# Substitutions in a minibinder against a MerR family regulator

An arginine projects from a helix of the target, a MerR family transcriptional regulator from Kribbella, offering a binder both a charged tip and a long flank to lie against. All structures and effects on binding described here come from a prediction model, not from laboratory measurements.

Target: MFGIDELAGRFGLATHVLRHWEDQGLLTPAARVGGQRRYDESHVARVVMIQRAKAAGLSLEQIRRMFEAPGGPERRRILAEQDAALDEQIREAHESKRLIEHALTCDQPDFTECPAFHQLISALSPRTG

Starting binder: SRRKRRRLEELAEEFEIVVSYFAKKIAYNGDGGDDEDVEDALELLFFFFFLFINEFIRIRNAQ

Here is the predicted structure of the unmutated complex.
């Protein structure tokens, strides 16, 4: 077993991150010895899993639900939520790609002077009137 | 490149850690545990396996 400093250091994390994950129900120490959190290799695997799920775009709440789910139906609901979130990201990426494609084909010395660039920025802004 | 190789090596180590964890969990539950517990562990293993494969592909395809 090892302490919070060793676990956090292994992953390049600040110790408050691990305490936050504990508070969110994602990471439960194996024991407390003299008030100090103690961890084992199962916690190393848990940190890896949390980081991989975060990298895939899941929120901490979704990750907790994935671990706590009573079975497949709840896990599928979580995945459906992420599927919808990814669709939104794809839509946003396509909008950004259209801006960049315009800038690459614009004859203006500064693409921020192109009329199409201004029209795109207006379409992306929150409603103003 | 040296940065890409290091990232792939680190990811492979993480993958081994997760696979080892689930292999032990499945072996423990397979003898005297509930079939539901084994099924649960397999679902999580496959989910994380998919996440690791996706990240391996992403790193391999990076410039």
């Amino acid at each position: 077993m090892f302490g919070i400093d060793e676990l956090a250091g292994r992953f390049g994390l600040a110790t408050h991150v691990l305490r936050h994950w504990e508070d969110q129900g994602l990471l439960t120490p194996a024991a407390r010895v003299g008030g100090q959190r103690r961890y084992d290799e199962s916690h190393v695997a848990r940190v890896v899993m949390i980081q991989r799920a975060k990298a895939a775009g899941l929120s901490l709440e979704q990750i907790r639900r994935m671990f706590e789910a009573p079975g497949g139906p709840e896990r599928r609901r979580i995945l459906a939520e992420q599927d919808a979130a990814l669709d939104e990201q794809i839509r946003e990426a396509h909008e950004s790609k259209r801006l960049i494609e315009h800038a690459l084909t614009c004859d203006q010395p500064d693409f921020t002077e192109c009329p199409a660039f201004h029209q795109l920025i207006s379409a992306l802004s929150p409603r103003t009137g | 490149s040296r940065r890409k190789r290091r990232r792939l090596e680190e990811l492979a180590e993480e993958f081994e850690i997760v696979v080892s964890y689930f292999a032990k969990k499945i072996a423990y539950n397979g003898d005297g545990g509930d079939d539901e517990d084994v099924e649960d562990a397999l679902e999580l293993l496959f989910f994380f396996f998919f996440l690791f494969i996706n990240e391996f592909i992403r790193i391999r395809n990076a410039q």

The binder has two helices. The first lies along target S42, V44, A45, V48, M49 and R52; the second also reaches target M66, F67, R75 and L79. Each round makes substitutions in the current lead, initially the starting binder.

## Round 1: D40G, L51Y, F52Y

Problem: How do these second-helix substitutions fare?

Solution: They rank far worse, and the binder cannot be placed reliably. Originally, D40 pairs with target R75, L51 touches target A56, and F52 meets target V48 and R52. Losing the salt bridge or burying hydroxyls could be responsible.

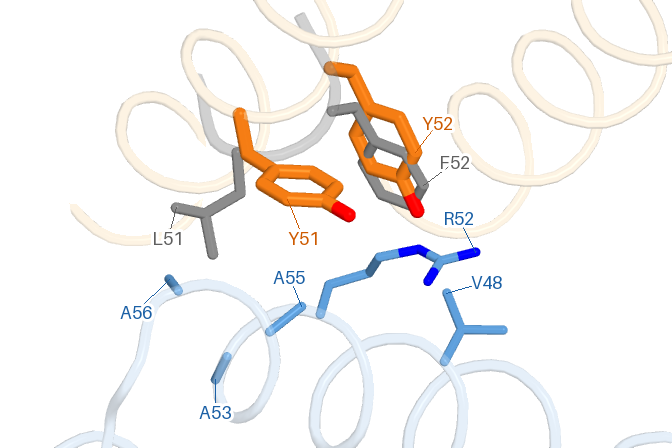
L51Y and F52Y near target V48, R52 and A56, with old side chains gray, new ones orange and target residues blue. Each close-up shows one of several predicted models, with close polar atoms joined by dashes; a bond that most other predictions lack is treated as absent in the text.

## Round 2: E14R, L51F, F52Y

Problem: What follows a first-helix charge reversal plus larger second-helix side chains?

Solution: A large loss is predicted, with no dependable pose. E14R replaces the salt-bridge partner of target R52 with a like charge, suggesting repulsion, though the added bulk may also matter.

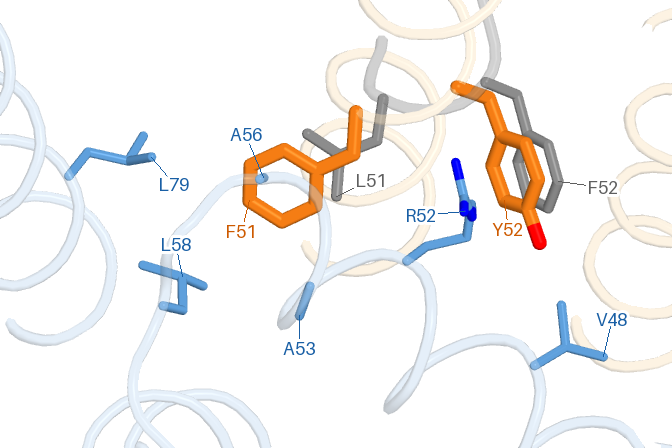
L51F and F52Y beside target V48, R52 and A56.

## Round 3: F47Y, F52V, E55D

Problem: What if the second helix gains a hydroxyl and two side chains shrink?

Solution: This is computed to be highly unfavorable, leaving the pose uncertain. In the current lead, F47 rests against target M66 and L79, which may suit a hydroxyl poorly. The shorter residues may struggle to reach target R52.

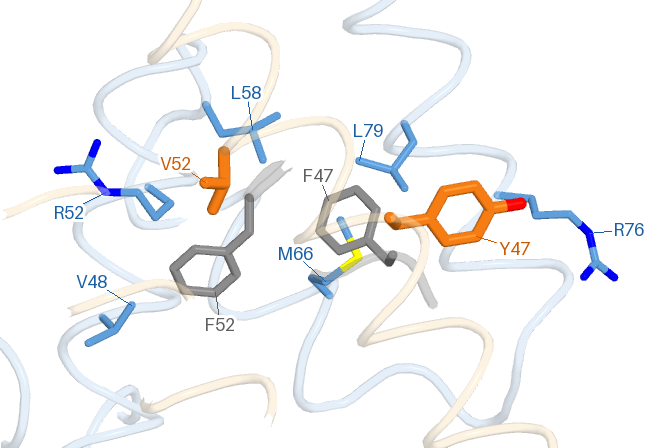
F47Y and F52V among target V48, R52, M66 and L79.

## Round 4: L44F, L45F, F48M

Problem: What comes of exchanging hydrophobic residues midway along the second helix?

Solution: The design ranks better and becomes the current lead. F44 keeps leucine's contacts with target M66 and R75 and adds target F67. M48 retains target M49 but trades F67 for M66. Position 45 makes no lasting contact, and L51 loses target A56. A ring beside a flexible methionine may fit this nonpolar patch better, but no substitution is isolated.

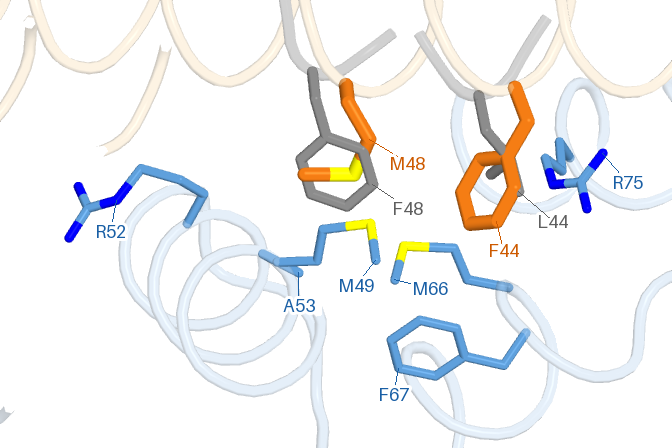
L44F and F48M against target M49, M66, F67 and R75.

## Round 5: E14Q, F50Y, R58F

Problem: How does an amide at 14 fare alongside two peripheral changes?

Solution: The set is predicted to be neutral and is not kept. Q14 still touches target V48, and a hydrogen bond replaces the salt bridge to target R52, perhaps compensating. Positions 50 and 58 lose touch with target L79 and A55.

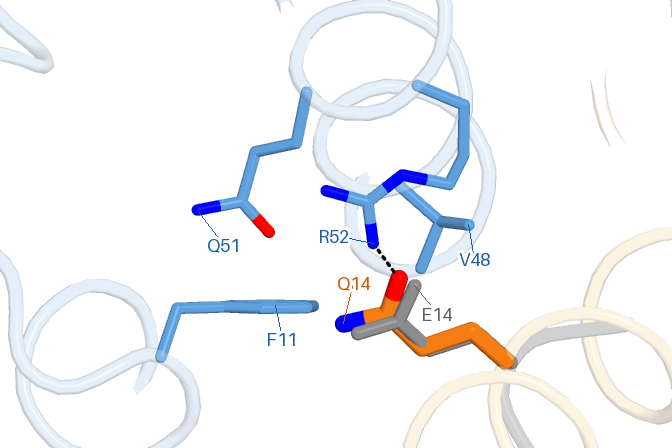
E14Q beside target V48 and R52.

## Round 6: E14S, F44D, F47E

Problem: What happens when acids replace two interface rings and position 14 shrinks?

Solution: The variant ranks far worse and has no trustworthy placement. F44 and F47 normally cover target M66, F67 and L79 between them. Burying carboxylates there is probably costly, even with target R75 nearby.

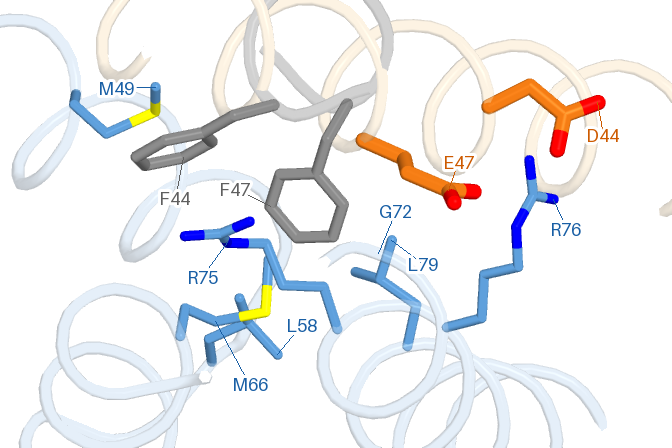
F44D and F47E near target M66, R75 and L79.

## Round 7: F50R, F52N

Problem: How do polar replacements for these second-helix phenylalanines rank?

Solution: They are predicted to be strongly deleterious, and the binding mode is unresolved. In the current lead, F50 leans on target L79 and F52 on target R52, so lost nonpolar packing is a plausible cause.

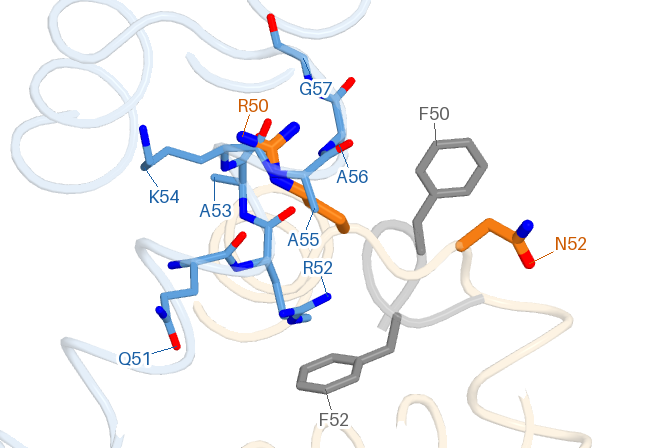
F50R and F52N, laid onto the earlier design's pose, near target R52, A55 and A56.

## Round 8: E14L, E43K, E55D

Problem: What results from altering three glutamates that face arginines?

Solution: The result is a large predicted loss, without a reliable pose. E14 and E55 had paired with target R52, and E43 with target R75. Removing, reversing and repositioning these charges together probably disrupts the electrostatic match.

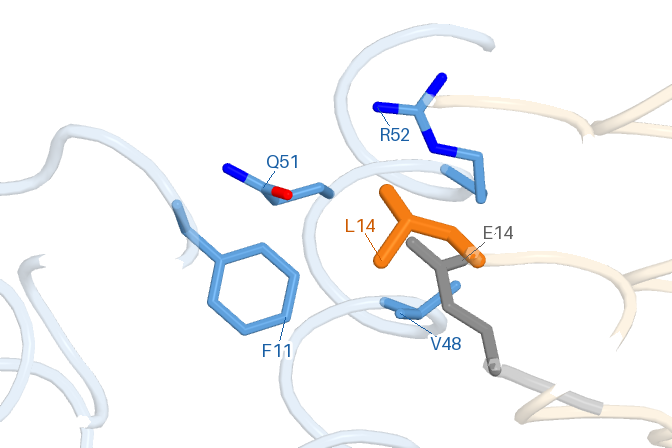
E14L near target V48 and R52.

## Round 9: E14W, D40R, R58M

Problem: What if tryptophan and arginine replace two salt-bridging acids, with methionine at 58?

Solution: The ranking barely moves, and the current lead stays. W14 lies against target V48 and R52, perhaps replacing charge pairing with packing, while L11 loses that arginine. R40 only grazes target P70 and R75, and M58 has no lasting contact. Neither salt bridge appears indispensable.

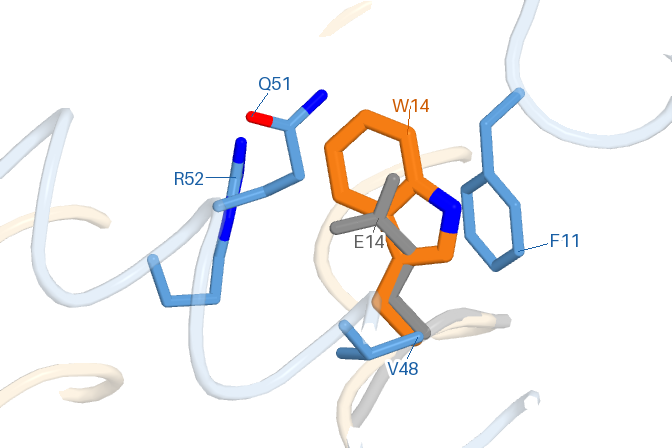
E14W beside target V48 and R52.

## Round 10: D40N, F50L

Problem: How does the second helix respond to an amide at 40 and leucine at 50?

Solution: The pair is computed to be favorable and is carried forward. N40 swaps the salt bridge to target R75 for a hydrogen bond and touches target G71, suggesting an amide suits this loop. L50 merely brushes target L79, while M48 gains target R52. Either substitution could be responsible.

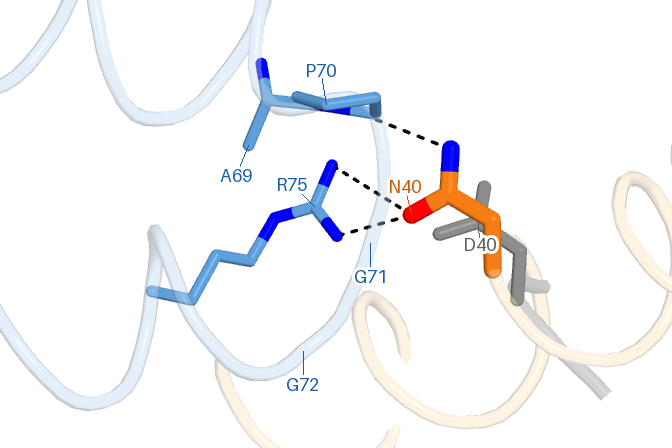
D40N near target A69, G71 and R75.

## Round 11: A23R, D35R, F56Y

Problem: What do these substitutions across both helices do?

Solution: They are predicted to be neutral and are dropped. None of these positions steadily engages the target before or after, which probably explains the indifference.

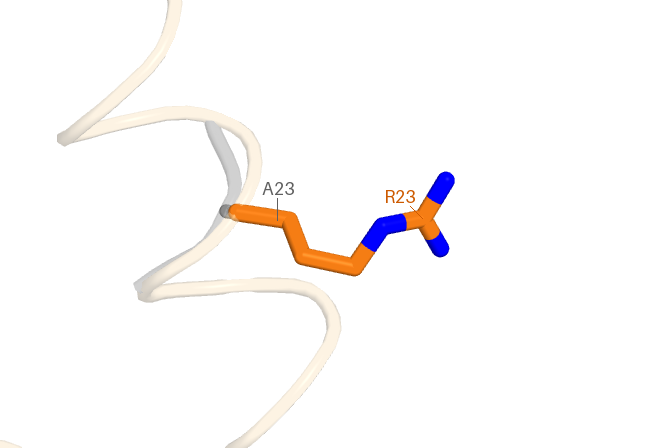
A23R, with no target residue close enough to draw.

## Round 12: K25E, A27G, F44L

Problem: How does restoring leucine at 44 fare with two first-helix changes?

Solution: It ranks worse. L44 reaches target M66, F67 and R75 just as F44 does, and the other positions lie off the interface, so contacts do not explain the result. Glycine might destabilize the first helix.

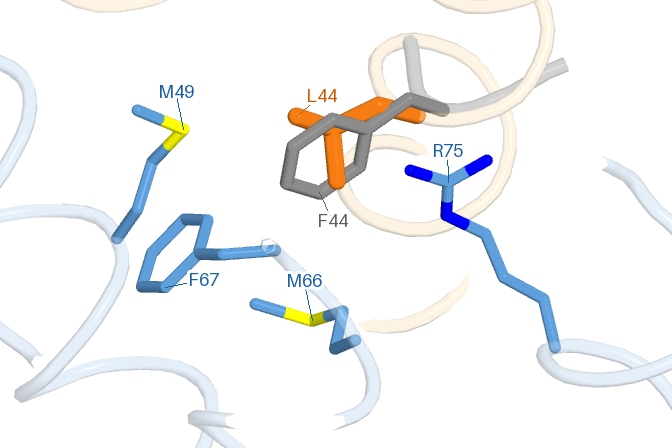
F44L among target M49, M66, F67 and R75.

## Round 13: G32R, E43D, N54L

Problem: What follows shortening the acid at 43 while changing two outlying positions?

Solution: A predicted gain makes this the current lead. E43 had hydrogen-bonded to the backbone of target G72; D43 stays against that glycine and forms salt bridges with target R75 and R76. F44 adds target M49, and L50 settles against target L79. R32 has no steady contact, and position 54 still skims target A56. The salt bridges may help, as may better helix formers at 32 and 54.

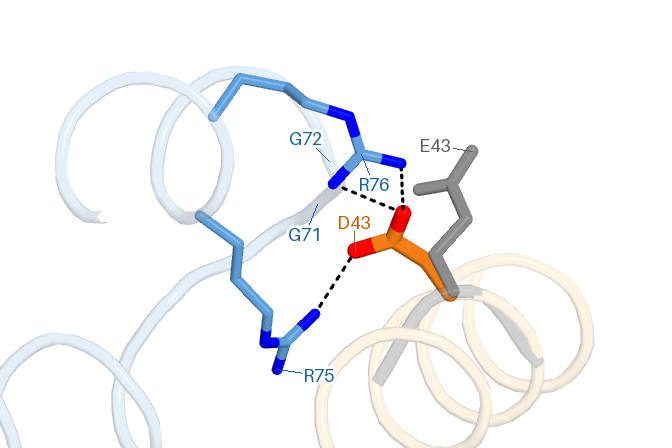
E43D beside target G72, R75 and R76.

## Round 14: D35E, F44L, F56Y

Problem: How does leucine at 44 fare with two second-helix changes?

Solution: The variant ranks about the same and is not adopted. L44 keeps target M66 and R75 but loses M49 and F67, while binder V18 picks up target M49. Positions 35 and 56 remain off the interface. Leucine seems tolerable, hinting that its companions contribute to the predicted loss in round 12.

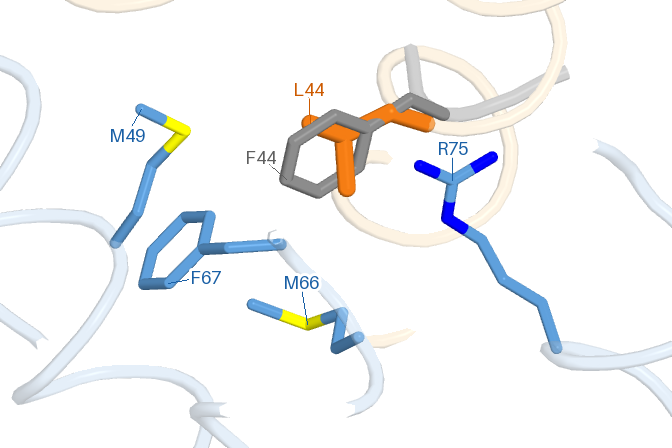
F44L near target M49, M66, F67 and R75.

## Round 15: F44N, R58A

Problem: What comes of a small polar residue at 44 and alanine at 58?

Solution: The pair is computed to be unfavorable. N44 retains only target R75, giving up M49, M66 and F67, and binder M48 and L51 lose target R52. Since R58 had only grazed target A55, lost hydrophobic packing is the likelier cause.

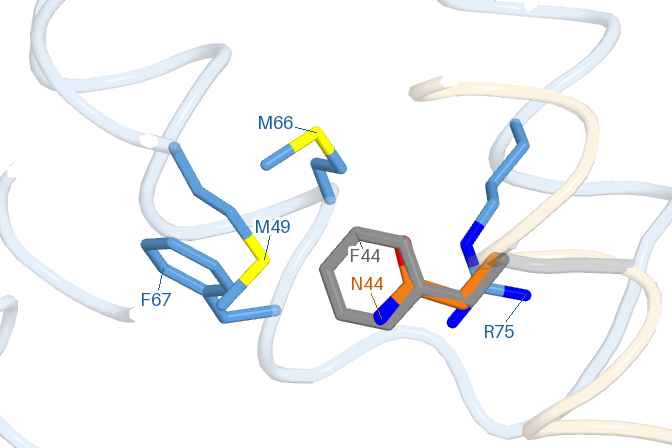
F44N beside target M49, M66, F67 and R75.

## Round 16: L11A, I17V, L51Q

Problem: What if two first-helix side chains shrink and position 51 turns polar?

Solution: A large loss is predicted, with no settled pose. In the current lead, L11 and L51 both meet target R52, and I17 covers target V44 and A45. Thinning this nonpolar cover may be responsible.

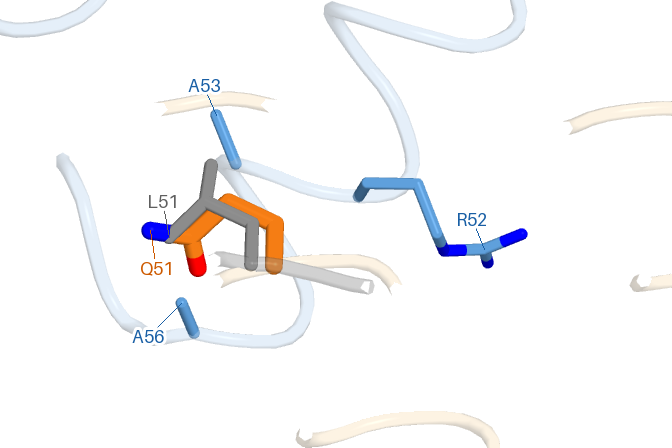
L51Q near target R52, A53 and A56.

## Round 17: E14V, F44R

Problem: How do valine at 14 and arginine at 44 fare?

Solution: They rank far worse, and placement is unreliable. V14 cannot form a salt bridge with target R52, and R44 would bring positive charge to the nonpolar patch beside target R75. Both may contribute.

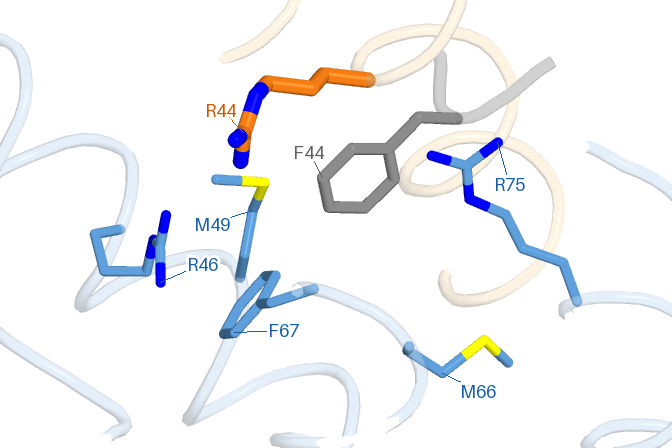
F44R among target M49, M66, F67 and R75.

## What this target wants from a binder

The best design comes from round 13 and carries G32R, D40N, E43D, L44F, L45F, F48M, F50L and N54L. It ranks far better than the start, with a confidently predicted interface.

Final binder: SRRKRRRLEELAEEFEIVVSYFAKKIAYNGDRGDDEDVENALDFFFFMFLLFILEFIRIRNAQ

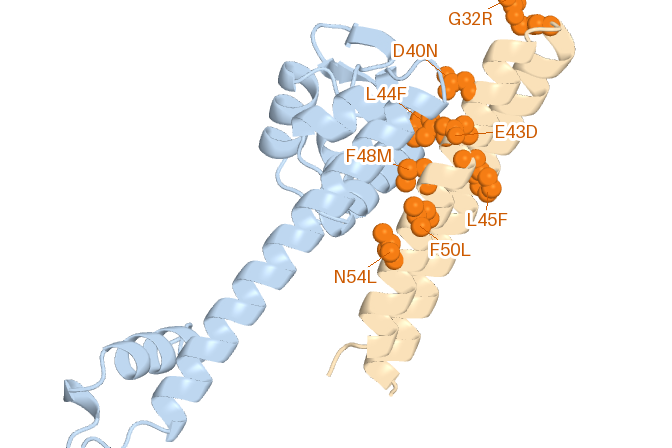
The final complex, with the target pale blue, the binder pale orange and side chains that differ from the start as orange spheres.

The predictions favor a hydrophobic center: binder F44, F47 and M48 over target M49, M66, F67 and L79, with leucine apparently tolerable at 44. On the first helix, I17, V18, Y21 and F22 cover the stretch from target S42 to M49.

The favored designs surround target R52 with nonpolar L11, L51 and F52 and acidic E14 and E55, although position 14 also accepts glutamine or tryptophan. Target R75 is met by an amide at 40 and a short acid at 43.

Because substitutions come in groups, individual blame is uncertain. Still, the predictions argue against charged or small polar residues at 44 and 47, replacing F52 or L51, and disturbing several arginine-facing acids at once.